# Changing a minibinder against 4-carboxymuconolactone decarboxylase

The starting design is a helical minibinder of 94 residues, modelled against helices and adjoining loops of bacterial 4-carboxymuconolactone decarboxylase. Every structure and effect described here comes from a computed prediction of the interface, not from a measurement.

Target sequence: MPQDRYATGLARLREIDGEAGERVVASLADIAPDFARYLIEFPFGDIYSRPGLDLRSREIAVVAALTALGNAAPQLKVHIRGALNVGVSRDEIVETIMQMAVYAGFPAALNGLFAAREVFGEDAVAAS

Starting design: SFVKKVVKVIKKLSKKDAREFVEIAIEKVKEKLKNNKGARRKLVKTLKEIMKMIDSGKIDEKELAKLIAKLVQYRVALKVLAKLVKIFKKKLAQ

Folding the sequences together gives this model.
Amino acid sequence: MPQDRYATGLARLREIDGEAGERVVASLADIAPDFARYLIEFPFGDIYSRPGLDLRSREIAVVAALTALGNAAPQLKVHIRGALNVGVSRDEIVETIMQMAVYAGFPAALNGLFAAREVFGEDAVAAS
Amino acid sequence: SFVKKVVKVIKKLSKKDAREFVEIAIEKVKEKLKNNKGARRKLVKTLKEIMKMIDSGKIDEKELAKLIAKLVQYRVALKVLAKLVKIFKKKLAQ
């Protein structure tokens, strides 16, 4: 039997942000349960599971894209945490976001840096 | 800072316990980054440099702090070090 796209997507998402799949399903259960399934199956089951690019590189690309969009701060923080989880360093995240000043302008890059600072602050508190 | 906290703990430990601290850190980094060879290689290399410093008997506090700072750039290493600091501080209190 072919591998379930949903199960594959949950497994991939767990590598990035442990419980995120379960939270998405719960948050959409009453208004758009099929959309929760699509969010797991297509991005993570299909795209992220293609062999041509590793999770580290994919998360760097997502951080860049969401920084440039400028209107998805909650999802940007999710993927900054995801990048950290798959071994991207703090310096690499900062470099990725700073680069977006070139392509999306300083306001978007500044907002991205502030989002990263918030995420980094979470780890510093936990370590103290 | 957390870097200074880790440095202080490693310096207070016996050579045997400081070695064990780093050996466990290497094991945990390899386990948690089994799917990220680049980060794993960088972190293990830095941890082995710390091991060489411990084995030499000459712990340079400034150089140790630089090596620890490189490790905490990675969330995995920061979390591993935080747990080990707690465990080994209990050993020091005994």

At the turn between the binder's fourth and fifth helices, Gln73 hydrogen-bonds to target Arg90 and Asp91, and Tyr74 lies over target Gly87 and Ser89. Binder Arg75 rests against target Leu84, hydrogen-bonds to Asn85 and forms a salt bridge with Asp123. Elsewhere, binder Asn36 and Ala39 meet target Val86 and Gly87 respectively, while binder Phe2, Leu78 and Ala82 gather around target Ala127.

## Tyr74→Ala

What happens when the binder's loop residue Tyr74 becomes alanine?

Predicted affinity is far lower. The tyrosine covers target Gly87 and Ser89, whereas the alanine design has no reliable placement on the target. Glycine leaves the backbone exposed for a flat ring to lie on, and a methyl group is probably too small to do that job.

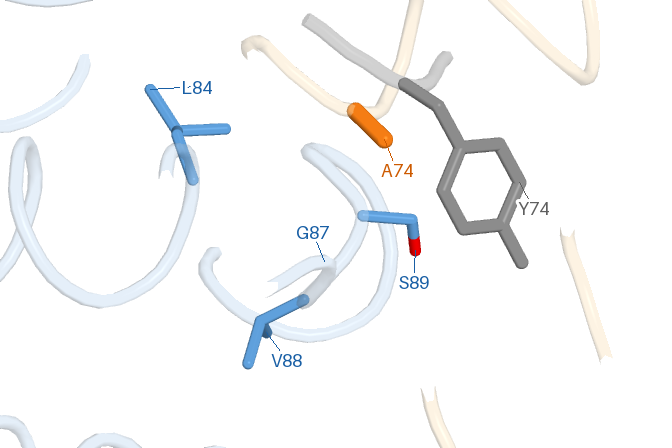
Tyr74→Ala near target Gly87 and Ser89, with the old side chain in gray, the new one in orange and target residues in blue. The close-ups each come from a single predicted structure, whose polar contacts are dashed; the text counts only contacts that most of the models share.

## Phe2→Met and Gln73→Met

How does the binder fare with methionine at both positions 2 and 73?

It scores far below the starting design, and its position becomes uncertain. Methionine cannot reproduce glutamine's side-chain hydrogen bonding to target Asp91, which may explain the loss. The first helix also gives up the ring that touches target Ala127, so neither change can be blamed alone.

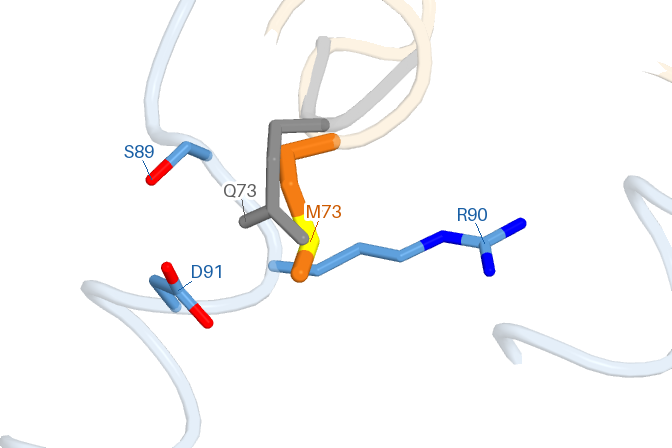
Gln73→Met beside target Ser89, Arg90 and Asp91.

## Tyr74→Met and Arg75→Pro

What if binder Tyr74 becomes methionine and its neighbour Arg75 becomes proline?

The predicted effect is strongly negative, with no dependable bound arrangement. The pair removes both the ring over target Gly87 and the charge that pairs with target Asp123. Proline also restricts the backbone at the start of the fifth helix. Any of these could contribute.

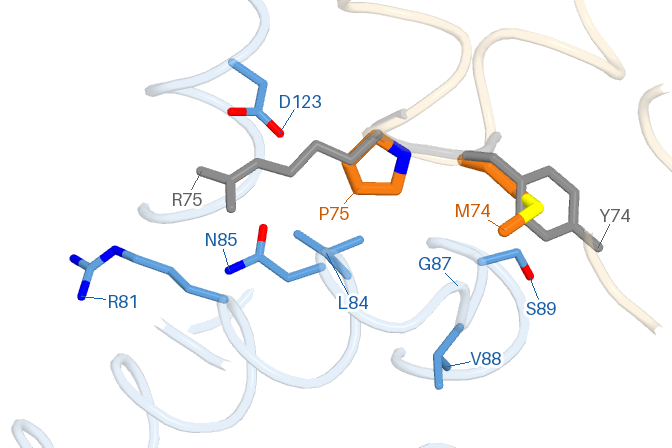
Tyr74→Met and Arg75→Pro laid onto the earlier design's pose, near target Leu84, Asn85, Gly87, Ser89 and Asp123.

## Lys5→Thr

What does threonine do in place of Lys5, in the binder's first helix?

The prediction is essentially unchanged, and the change is not kept. Lysine only grazes target Ala127 and Ser128, and threonine makes no lasting contact. Binder Leu78 gains a contact with target Asp123, without evident benefit.

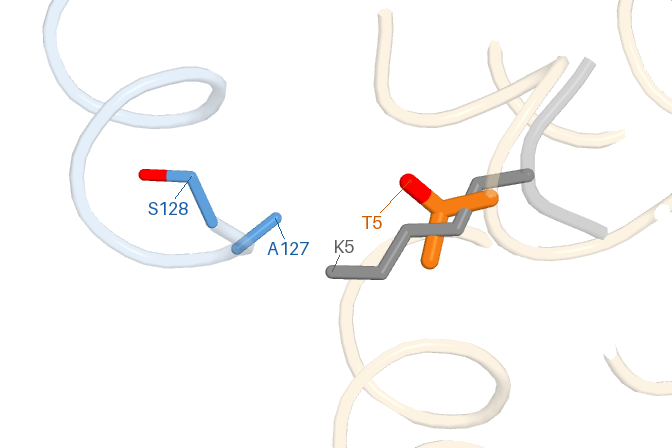
Lys5→Thr near target Ala127 and Ser128.

## Asn35→Asp and Tyr74→Asn

Where do two binder loop changes, Asn35→Asp and Tyr74→Asn, leave the design?

It comes out far behind in the prediction and cannot be placed with confidence. Asn35 only brushes target Glu15, though an aspartate there could repel it. Losing the ring over target Gly87 and Ser89 is a plausible cause, given the result with alanine at 74.

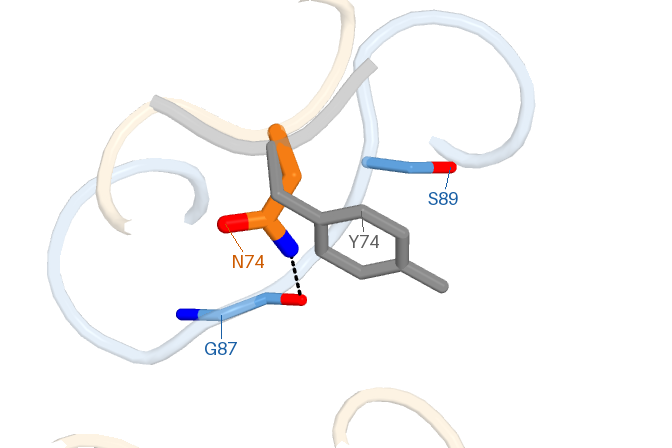
Tyr74→Asn beside target Gly87 and Ser89.

## Phe2→Tyr

What follows from adding a hydroxyl to binder Phe2, making it tyrosine?

The design scores level with the start, so phenylalanine stays. Either ring rests on target Ala127, and the hydroxyl finds no hydrogen-bond partner on the target. Binder Leu78 again picks up target Asp123.

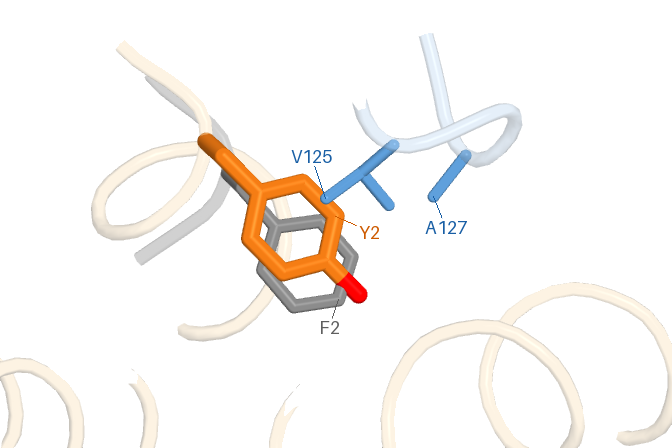
Phe2→Tyr near target Val125 and Ala127.

## Gln73→Asn

How does the prediction respond when binder Gln73 is shortened to asparagine?

Predicted affinity is higher, and this becomes the working design. Asparagine keeps the backbone-to-backbone hydrogen bond with target Arg90, along with the packing and hydrogen bonds at Asp91, and adds a bond to the Arg90 backbone. Being one methylene shorter seems to put the amide in a better position against this stretch of target backbone.

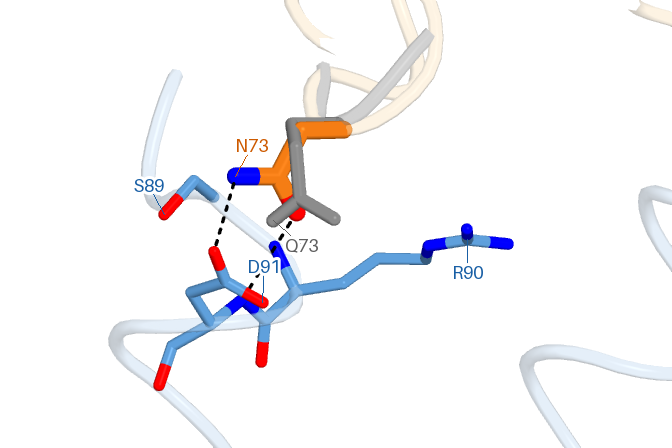
Gln73→Asn beside target Ser89, Arg90 and Asp91.

## Tyr74→Glu and Leu78→Ile

What comes of glutamate at binder position 74 together with isoleucine at 78?

The pair is expected to hurt badly, and no trustworthy pose emerges. Glutamate replaces the ring over target Gly87 and Ser89 with a flexible, charged chain. Leu78 lies against target Asp123 and Ala127 in the working design, and isoleucine, branched nearer the backbone, may fit differently. Their separate effects are unknown.

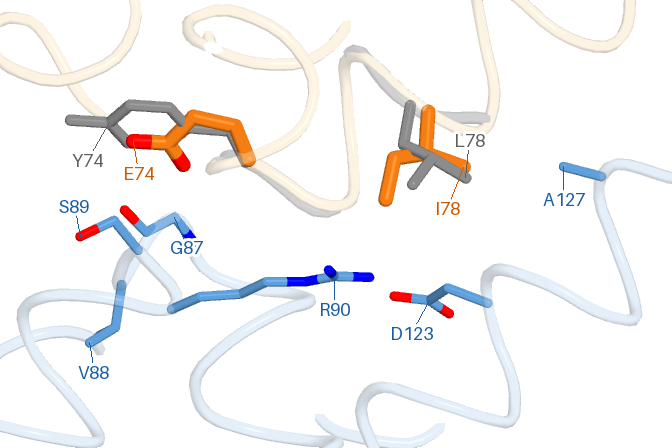
Tyr74→Glu and Leu78→Ile with target Gly87, Ser89, Asp123 and Ala127.

## Asn73→Tyr

What if the binder carries tyrosine in place of Asn73?

It scores far below the working design, with no well-defined placement. Asparagine's small amide hydrogen-bonds closely with target Arg90 and Asp91. Tyrosine holds its polar group at the far end of a bulky ring, where it probably cannot make the same bonds.

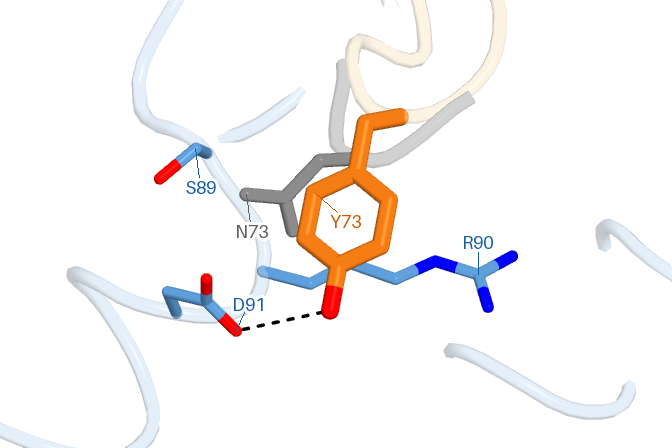
Asn73→Tyr beside target Ser89, Arg90 and Asp91.

## Asn36→Gln and Val72→Thr

How do Asn36→Gln in a binder loop and Val72→Thr in the fourth helix work out?

The design comes out ahead in the prediction, and both changes are carried forward. Position 36 trades a hydrogen bond to the backbone of target Val86 for packing against that residue. Position 72 gains a hydroxyl but still only skims target Arg90. These contacts do not clearly explain the gain or show which change supplies it.

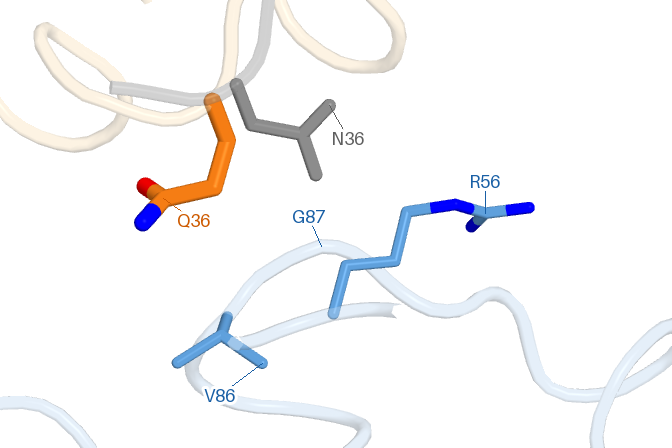
Asn36→Gln near target Arg56, Val86 and Gly87.

## Phe2→Trp and Ala82→Leu

What is the effect of enlarging binder Phe2 to tryptophan and Ala82 to leucine?

Predicted affinity is much lower. Both new side chains touch target Ala127, as the old ones do, but binder Leu78 loses its contacts with target Asp123 and Ala127. The combined bulk may prop the fifth helix away from the target.

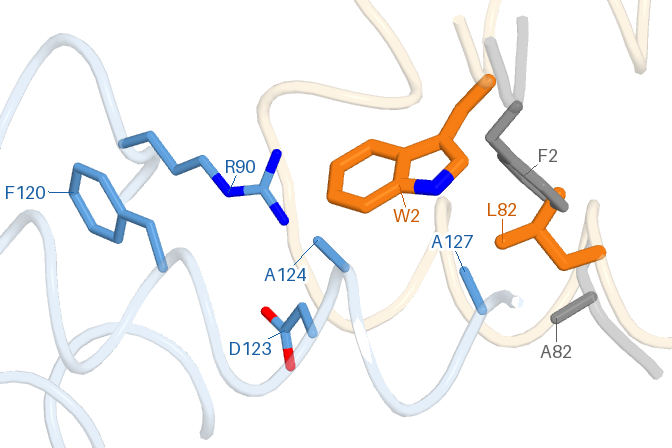
Phe2→Trp and Ala82→Leu near target Asp123, Ala124 and Ala127.

## Lys79→Met and Ala82→Ser

What happens with Lys79→Met and Ala82→Ser, both in the binder's fifth helix?

The predicted effect is positive, and both join the working design. Lysine has no stable contact, whereas methionine lies against target Asp123 and Ala126. Serine stays against target Ala127 and adds a hydrogen bond to its backbone. Together these gains appear to outweigh the packing lost between binder Phe2 and target Ala127, and between binder Arg75 and target Asp123.

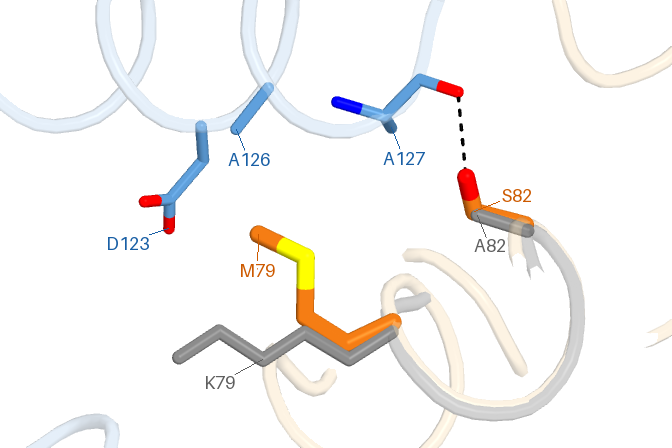
Lys79→Met and Ala82→Ser with target Asp123, Ala126 and Ala127.

## Ala39→Val

How does valine compare with Ala39 in the binder's third helix?

The two score about the same, and alanine is retained. Valine keeps the contact with target Gly87 and also reaches Arg56. There seems to be room for a somewhat larger side chain, but filling it brings no predicted advantage.

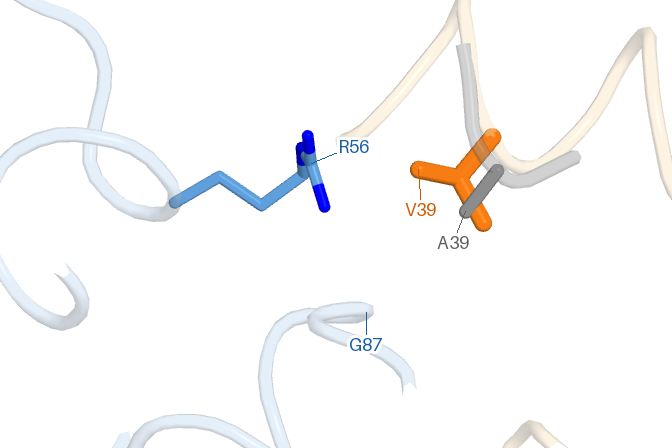
Ala39→Val beside target Arg56 and Gly87.

## Asn73→Phe and Lys86→Arg

What if binder Asn73 becomes phenylalanine while Lys86, in the fifth helix, becomes arginine?

The design falls far behind in the prediction. Phenylalanine keeps the backbone-to-backbone bond with target Arg90 and still touches Asp91, but the amide's hydrogen bonds vanish. That loss probably dominates, even though Arg86 bonds to the backbone of target Ala126 and binder Arg75 regains its packing against target Asp123.

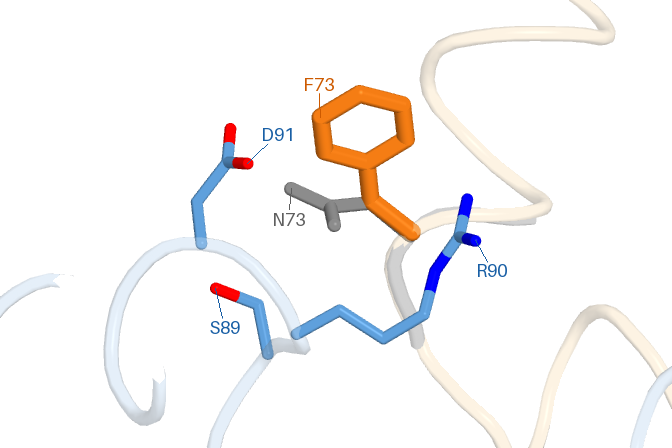
Asn73→Phe beside target Ser89, Arg90 and Asp91.

## Glu23→Lys and Lys86→Arg

How does Lys86→Arg fare when paired with Glu23→Lys in the binder's second helix?

The predicted effect is neutral, and neither change is adopted. Position 23 makes no lasting target contact with either charge. Lys86 just brushes target Ser128, while arginine hydrogen-bonds to the backbones of Ala126 and Ser128, and binder Arg75 again lies against target Asp123. Bonds to the target's chain end may be worth little because such ends tend to be mobile and exposed to water.

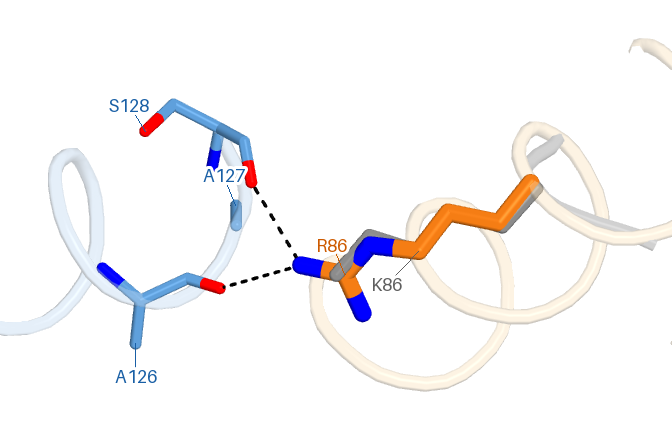
Lys86→Arg near target Ala126, Ala127 and Ser128.

## Arg75→Glu

What does reversing the charge at binder position 75, from arginine to glutamate, do?

It is expected to hurt greatly, and the binder's placement becomes unreliable. Arginine lies along target Arg81 and Leu84, hydrogen-bonds to Asn85 and pairs with Asp123. Glutamate is shorter and would bring a negative charge toward that aspartate, likely turning attraction into repulsion.

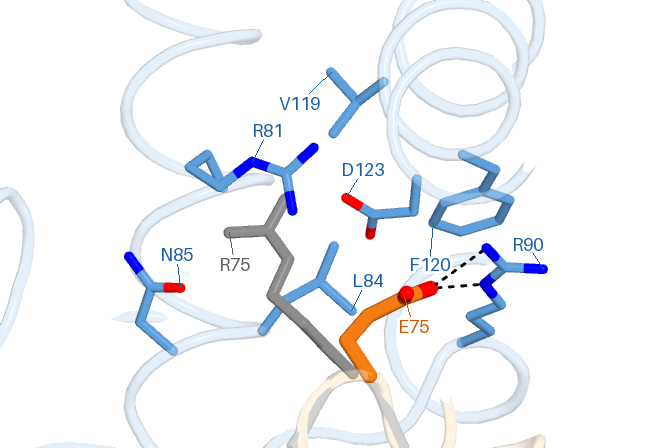
Arg75→Glu among target Arg81, Leu84, Asn85 and Asp123.

## Lys86→Arg and Lys89→Arg

What results when both Lys86 and Lys89 in the binder's fifth helix become arginine?

Predicted affinity holds steady, and the lysines remain in the working design. Arg86 again bonds to the backbones of target Ala126 and Ser128, while neither side chain at binder position 89 engages the target consistently.

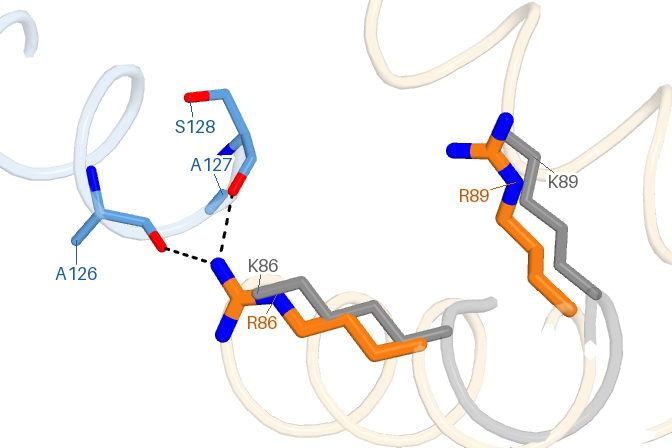
Lys86→Arg and Lys89→Arg with target Ala126, Ala127 and Ser128.

## Ala39→Val and Lys86→Arg

How does the binder do with Ala39→Val and Lys86→Arg combined?

It scores on a par with the working design, which stays as it is. Val39 adds its contact with target Arg56, and Arg86 its bonds to the backbones of target Ala126 and Ser128. Extra contacts need not raise predicted affinity, even in combination.

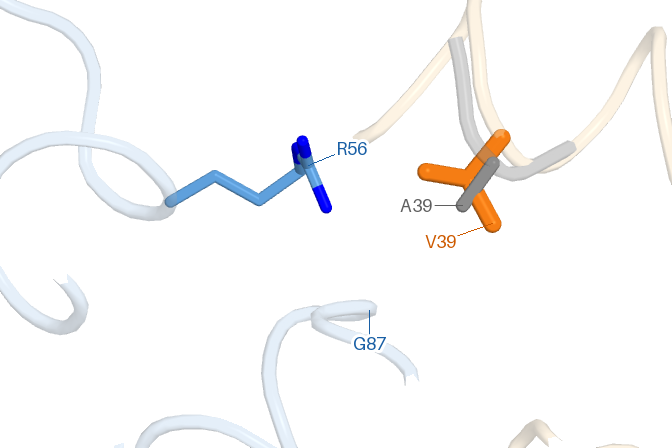
Ala39→Val near target Arg56 and Gly87.

## The resulting design

The best design overall carries Asn36→Gln, Val72→Thr, Gln73→Asn, Lys79→Met and Ala82→Ser. It scores far above the start, and its interface is predicted with confidence.

Final design: SFVKKVVKVIKKLSKKDAREFVEIAIEKVKEKLKNQKGARRKLVKTLKEIMKMIDSGKIDEKELAKLIAKLTNYRVALMVLSKLVKIFKKKLAQ

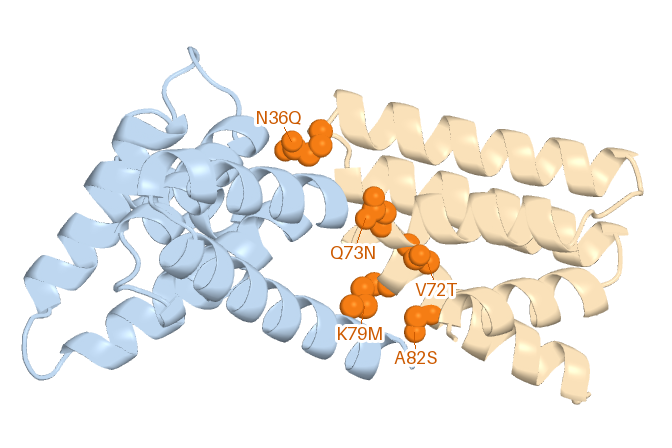
The whole final complex, with the target in pale blue, the binder in pale orange and the side chains that differ from the start as orange spheres.

## What does this target want from a binder?

The predictions favor an interface centred on binder positions 73 to 75. Position 73 does best with a short amide that hydrogen-bonds to target Arg90 and Asp91. At 74 they favor tyrosine, with its ring over target Gly87 and Ser89. At 75 they favor arginine, long and positive, reaching target Asn85 and Asp123.

Along the fifth helix, they favor hydrophobic Leu78 and Met79 with a small, hydrogen-bonding Ser82, facing target Asp123, Ala126 and Ala127. Near target Val86 and Gly87, binder Gln36 and either alanine or valine at 39 complete the interface. The support for Met79 with Ser82, and for Gln36 with Thr72, applies only to each pair.

The predictions argue against removing the ring at 74, placing an aromatic side chain at 73, reversing the charge at 75, or enlarging positions 2 and 82 together. They give little reward for further contacts at the rim, with target Arg56 or the chain end at Ser128.